Side-chain replacements in a minibinder against a pyridoxamine 5'-phosphate oxidase family protein

The target was a pyridoxamine 5'-phosphate oxidase family protein from Actinomycetes, with the sequence: MTSPPFDIDAFLGRPLTARVATDGPTVRPVWFLWEEGAFWILTGPWTKLFHRVSAEPRLALVVDVCDIDTGLVRQVIARGRAELVPFDVARGRRKLVRYLGPDESRWDARFVHYLRDDPQARGTVWLRLTPSSLTAHDLSYAVLEDAESTPTLLNLNG

The starting binder had 78 residues: MMTIAEMLKDDDKLDEIMDEVVKNAEDDATPQSLFQAFLEAVKEASGGEEPTEEQIEALREFAIRYFMRAALNGQSVV

The predicted pose of the binder on its target:
Amino acid sequence: MTSPPFDIDAFLGRPLTARVATDGPTVRPVWFLWEEGAFWILTGPWTKLFHRVSAEPRLALVVDVCDIDTGLVRQVIARGRAELVPFDVARGRRKLVRYLGPDESRWDARFVHYLRDDPQARGTVWLRLTPSSLTAHDLSYAVLEDAESTPTLLNLNG
Amino acid sequence: MMTIAEMLKDDDKLDEIMDEVVKNAEDDATPQSLFQAFLEAVKEASGGEEPTEEQIEALREFAIRYFMRAALNGQSVV
């Protein structure tokens, strides 16, 4: 067993978007919450994602960052089967806190109305992906100030 | 059979119609093509009634609210 190349939980705790690939090929950006060893994606009949996973639950998911200032490149790739589980308001609020911040008084009121209304009457559910495969890659590189001013592109000492 | 005027007072009915349009849409649908399909579905659901220009604008306002539901969760309807 090898350790992951970085703290996966910390990485997936950031307000990043995931790219979800479903049968097709089709791919969609989504907000998500990483909790209890699973990805939680809010969905419902108002999205094609819902209908795609209802017809074929196999999917893949990527979360990544690329920062040209620091050379940071990290990726998490997950595969598995989507499960549609009942909506949970508390989890919904935690997801929104992640993307909108903890002060709900600053949220666009439409987010607040969505959580207060009965979203289950509109068919709102969680798409839960418990990964059957979860891999992480750290592809970070050195950022050099001037190739002509350094002896080589890289110094390979630790 | 519900008239378009009655549908415009019943967001749940319009939601049902649009949900079916989204379910049946092609993967390369756009907001414009979804709206056109929605107008056809409203016409069919009303027994063939043609919407007035004022009703088309009201249906457009509904469609924008509908599409915003997904956008508020970082998604697109398609």

The target site combined aromatic residues (Trp31, Trp46, Phe111, Tyr114) with many basic ones (Arg28, Lys48, Arg52, Lys95, Arg110, Arg122). The binder met it with helix 2, the following loop, helix 4 and the C-terminal tail. Nothing was assayed; all structures and effects on binding were computed. Each trial modified the best design so far, the incumbent, and was compared with it.

1. The binder received phenylalanine in place of Val22 and tyrosine in place of Gln75. Val22, in helix 2, had rested against target Thr47; Gln75, in the tail, had touched target Val30 and hydrogen-bonded to the Leu42 backbone. This binder greatly underperformed the incumbent in predicted binding. No reliable pose emerged, perhaps because one or both rings were too bulky.

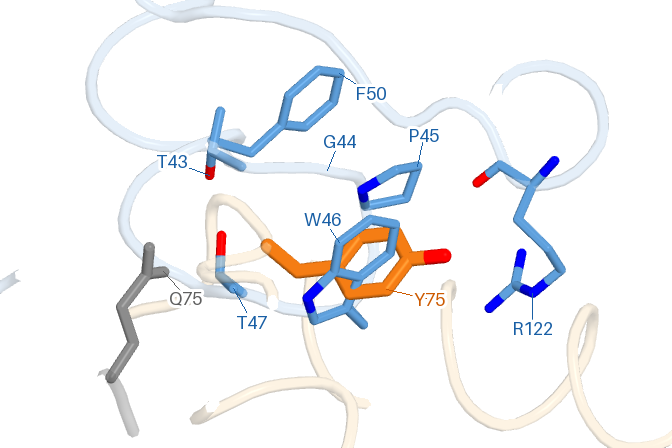
Tyrosine (orange) in place of Gln75 (gray), laid onto the earlier design's pose, with target residues including Trp46, Thr47 and Phe50 in blue. Dashes in these pictures mark polar contacts in a single prediction; the discussion ignores those that don't recur across predictions.

2. Asparagine was put in place of Asp19, a helix 2 residue that had touched target Pro45 and formed a salt bridge with Arg122. The variant's predicted affinity increased, and it became the incumbent. Asn19 kept the Pro45 contact without the bridge, while binder Val22 gained target Lys48 and binder Val77 lost target Trp46. The bridge thus appeared dispensable, and the neutral amide may have let the helix settle better.

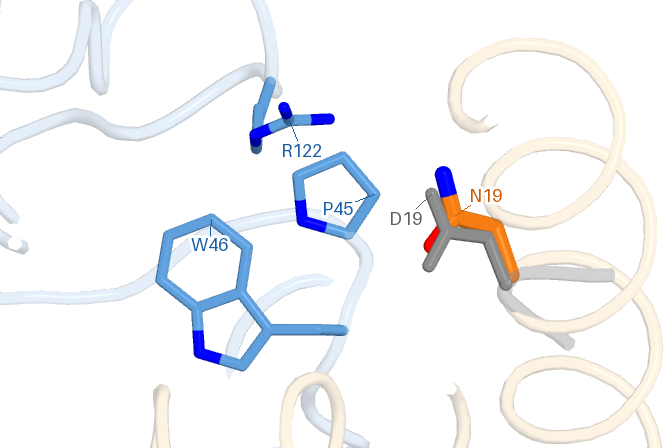
Asparagine in place of Asp19, with target Pro45, Trp46 and Arg122.

3. Aspartate went in place of Lys23, serine in place of Ala70 and phenylalanine in place of Gly74. Lys23 had touched target His51 and hydrogen-bonded through its backbone to Lys48; Ala70 had met target Trp46, and Gly74 had grazed target Pro29, Val30 and Trp31. These replacements sharply weakened modelled binding. The complex could not be placed with confidence, possibly because position 74 lacked room or position 70 suited a nonpolar group.

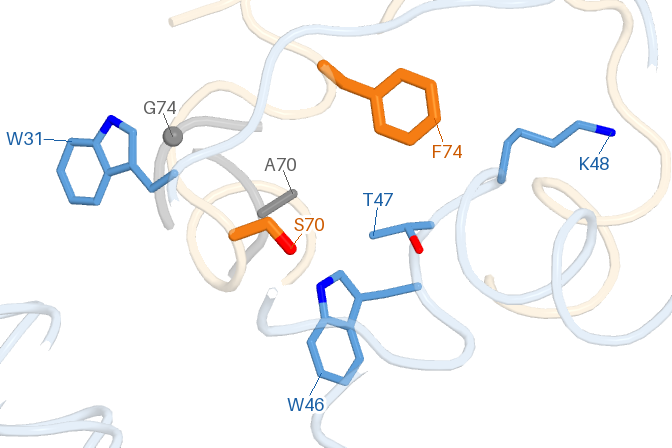
Phenylalanine in place of Gly74 and serine in place of Ala70, laid onto the earlier design's pose, with target Trp31 and Trp46.

4. This trial put arginine in place of Lys23, tryptophan in place of Arg69 and isoleucine in place of Leu72. Lys23 had engaged target Lys48 and His51. In helix 4, Arg69 had lain against target Trp46, Tyr114 and Arg122, and Leu72 against target Arg110 and Phe111. Predicted binding deteriorated greatly. There was no dependable pose, and disturbed packing on the aromatic patch was one possible cause.

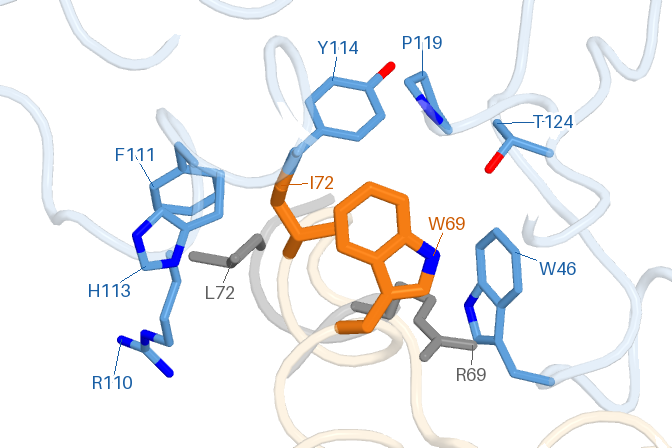
Tryptophan in place of Arg69 and isoleucine in place of Leu72, with target Trp46, Phe111 and Tyr114.

5. The binder took phenylalanine in place of Asn19, which had touched target Pro45, and methionine in place of Gln75, which had engaged target Val30 and Leu42. It fell far short of the incumbent in computed binding. Its placement was uncertain, but methionine cannot reproduce glutamine's side-chain hydrogen bond, which may have contributed.

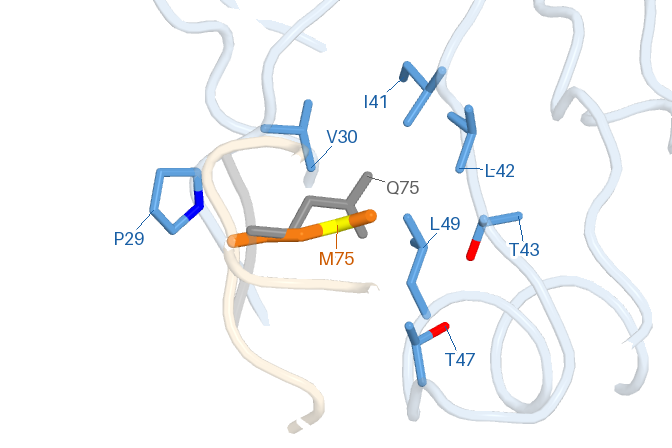
Methionine in place of Gln75, with target Val30, Ile41 and Leu42.

6. Phenylalanine went in place of Ala25, threonine in place of Tyr66 and serine in place of Asn73. The loop backbone at Ala25 had hydrogen-bonded to target Lys48. In helix 4, Tyr66 had contacted target Trp46, while Asn73 had touched target Leu42 and hydrogen-bonded to Lys95. Predicted affinity decreased steeply. No trustworthy pose remained; the shorter helix 4 side chains may have failed to reach their partners.

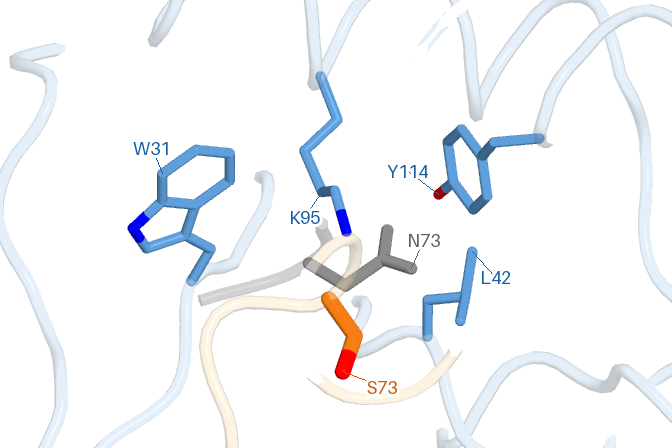
Serine in place of Asn73, with target Trp31, Leu42 and Lys95.

7. Helix 4 received histidine in place of Arg69 and isoleucine in place of Ala70. Both original residues had lain against target Trp46, with Arg69 also reaching Tyr114 and Arg122. The pair greatly weakened modelled binding and left the pose unresolved. Either new shape may have fitted poorly around the tryptophan.

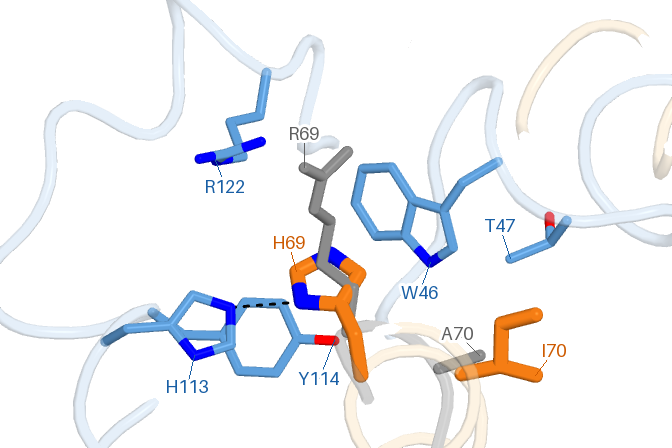
Histidine in place of Arg69 and isoleucine in place of Ala70, with target Trp46 and Tyr114.

8. Glycine was put in place of Ala58, a helix 4 residue with no persistent target contact. Predicted binding held about steady, and the incumbent stayed. Gly58 also made no lasting contact, suggesting that the methyl group mattered little to the interface.

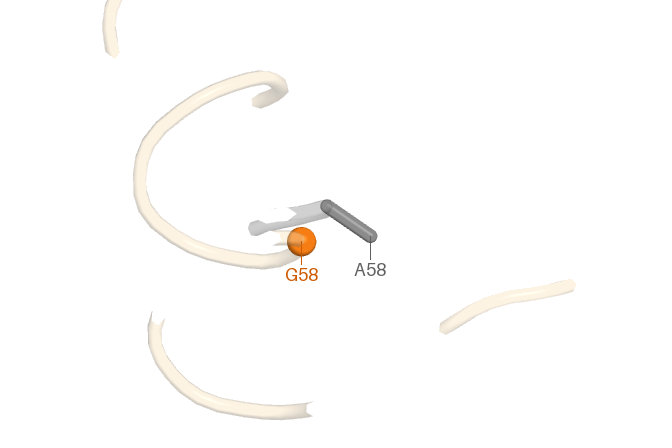
Glycine in place of Ala58, with no target residue near enough to draw.

9. The binder received alanine in place of Val22, which had nestled against target Thr47 and Lys48. It underperformed the incumbent by a wide margin in predicted binding and had no reliable pose. This lone replacement suggested that valine's branched side chain supplied packing that a single methyl group could not.

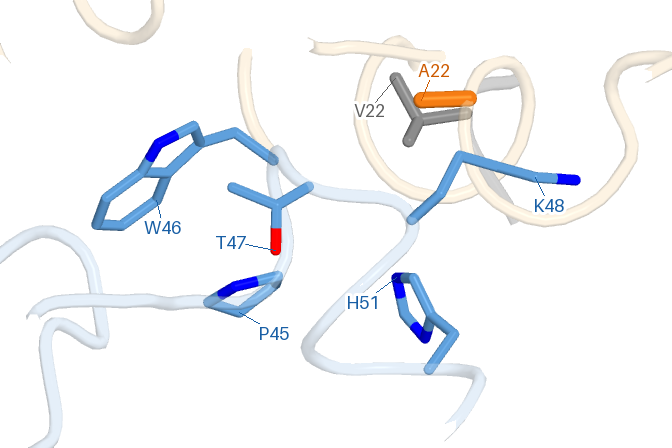
Alanine in place of Val22, with target Thr47, Lys48 and His51.

10. Serine went in place of Arg69, which had contacted target Trp46, Tyr114 and Arg122. The variant's computed affinity decreased greatly, and its position became uncertain. Arginine's long chain and flat, cationic end suit aromatic surfaces, a benefit that probably outweighed repulsion from target Arg122.

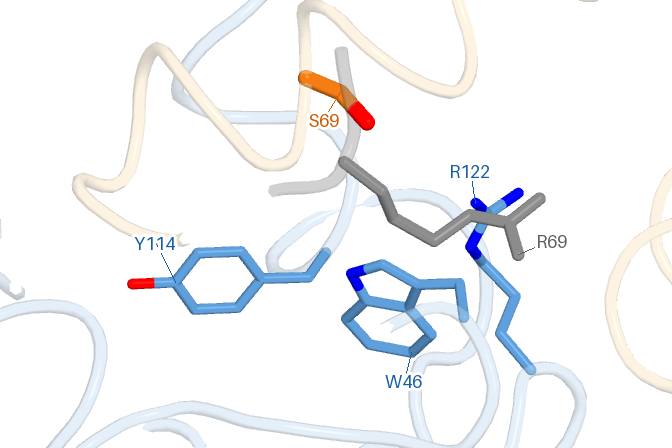
Serine in place of Arg69, with target Trp46, Tyr114 and Arg122.

11. This trial put glutamine in place of Asp15, glutamate in place of Asp27 and lysine in place of Ser76. Asp15 had formed a salt bridge with target Arg122; Asp27 had formed one with target Arg52 and touched Thr26. Ser76 had brushed target Thr47. Together the replacements greatly weakened predicted binding. Glu27 kept its contacts and added a bridge to target Arg28, but Gln15 only grazed Arg122, Lys76 found no steady partner, and binder Leu72 lost target Arg110. Those losses, or extra positive charge near a basic site, may have outweighed the gain.

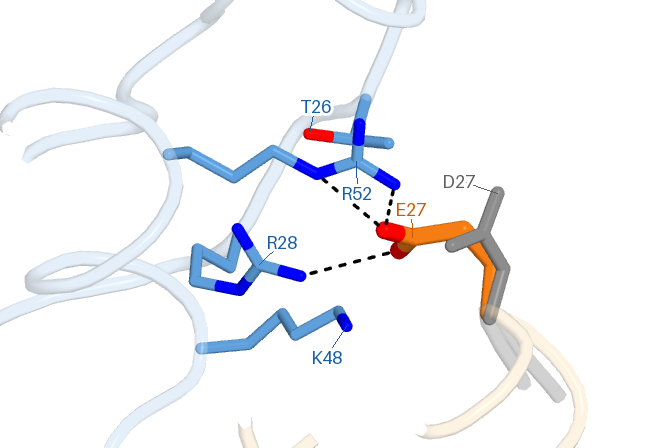
Glutamate in place of Asp27, with target Thr26, Arg28 and Arg52.

12. Tyrosine went in place of Lys23, valine in place of Ala25 and histidine in place of Arg69. The backbones of Lys23 and Ala25 had hydrogen-bonded to target Lys48, and Arg69 had met target Trp46, Tyr114 and Arg122. Modelled binding deteriorated severely, leaving no credible pose. Given trial 10, losing Arg69 may have been enough, although its share was not isolated here.

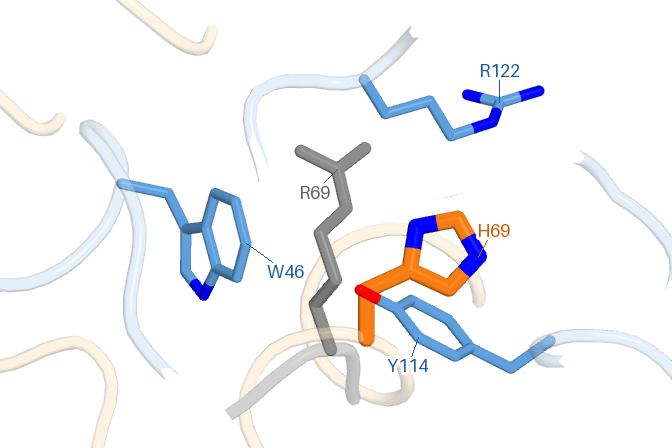
Histidine in place of Arg69, with target Trp46, Tyr114 and Arg122.

13. The binder took aspartate in place of both Ser33, in helix 3, and Arg65, in helix 4. Neither had touched the target consistently. This binder outperformed the incumbent in predicted binding and succeeded it. Neither aspartate made a steady contact, so direct interactions did not explain the gain. A more negative binder may have better complemented the basic site at a distance.

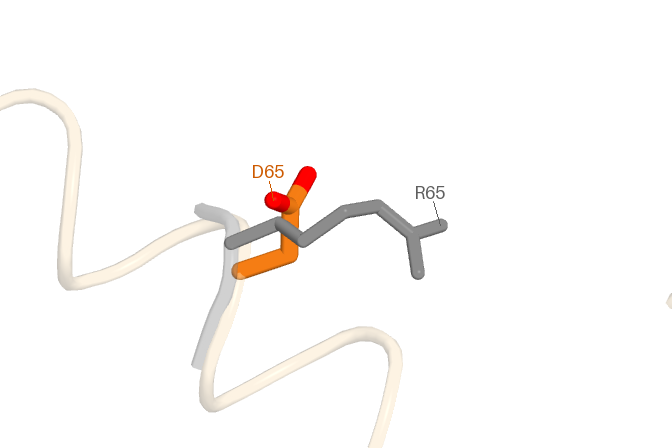
Aspartate in place of Arg65, with no target residue near enough to draw.

14. Tryptophan went in place of Asp27, isoleucine in place of Leu72 and tyrosine in place of Val77. Asp27 had paired with target Arg52, Leu72 had touched target Arg110 and Phe111, and Val77 had shared a backbone-to-backbone hydrogen bond with target Lys48. Predicted affinity fell sharply, and no pose could be trusted. The missing carboxylate, altered branching or added bulk could each have been responsible.

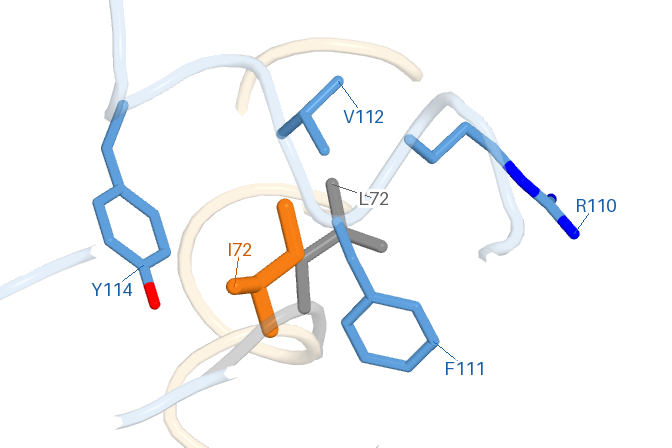
Isoleucine in place of Leu72, with target Arg110, Phe111 and Tyr114.

15. This trial put asparagine in place of Asp10, glutamate in place of Ile64 and alanine in place of Val77. Asp10, in a loop, and Ile64, in helix 4, had lacked steady contacts; Val77 had bonded to target Lys48 backbone to backbone. The replacements strengthened modelled binding, and all were carried forward. Ala77 kept the hydrogen bond, while Asn10 and Glu64 remained unengaged. Binder Asp27 gained a salt bridge to target Arg28, and binder Met68 met target Arg110. A smaller tail residue may have eased the fit, but no single replacement could be credited.

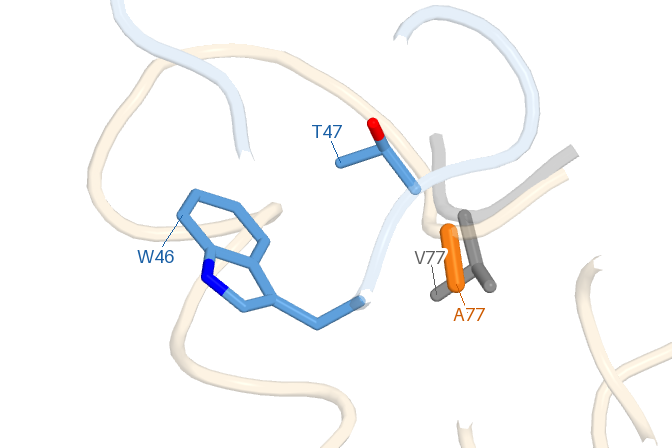
Alanine in place of Val77, with target Trp46 and Thr47.

16. The binder received tyrosine in place of Asn73 and lysine in place of Ala77. Asn73 had touched target Leu42 and hydrogen-bonded to Lys95, and the two residues' backbones had paired with those of target Trp31 and Lys48, respectively. Predicted binding deteriorated greatly, with no dependable pose. Tyrosine may have been too large, or lysine repelled by the basic site.

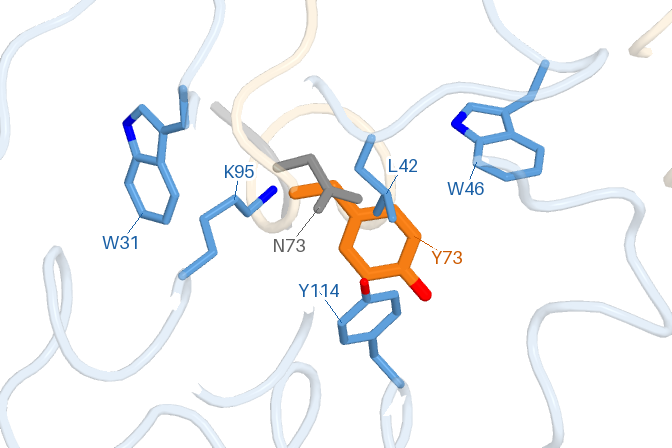
Tyrosine in place of Asn73, with target Trp31, Leu42 and Lys95.

The best design came from trial 15 and far surpassed the start in predicted binding, with a confidently modelled interface. It carried Asn10, Asn19, Asp33, Glu64, Asp65 and Ala77: MMTIAEMLKNDDKLDEIMNEVVKNAEDDATPQDLFQAFLEAVKEASGGEEPTEEQIEALREFAEDYFMRAALNGQSAV

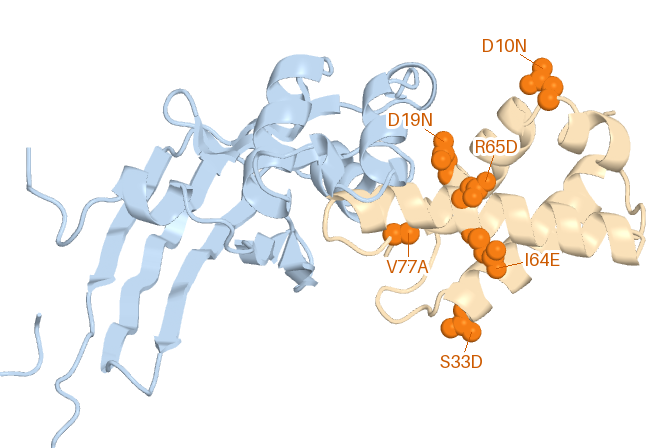
The final complex, with the target pale blue, the binder pale orange and side chains that differ from the start as orange spheres.

The predictions most directly favored three binder residues: a branched, nonpolar Val22 against target Thr47 and Lys48, a long Arg69 against target Trp46, and a neutral Asn19 rather than aspartate beside target Pro45. On the weaker evidence of combined replacements, they favored keeping aromatic Tyr66 and small Ala70 on target Trp46, Leu72 on target Arg110 and Phe111, and the amides of Asn73 and Gln75 for hydrogen bonds to target Lys95 and Leu42. Binder positions 23, 25 and 77 held target Lys48 through their backbones, with alanine sufficient at 77.

The predictions also appeared to favor acidic binder residues facing target arginines, as at 11, 15 and 27, and outside the contact surface, as at 33 and 65. They argued against shortening Val22 or Arg69 and against adding aromatic rings at the interface. Every variant with such a ring fared far worse, though each also carried other replacements.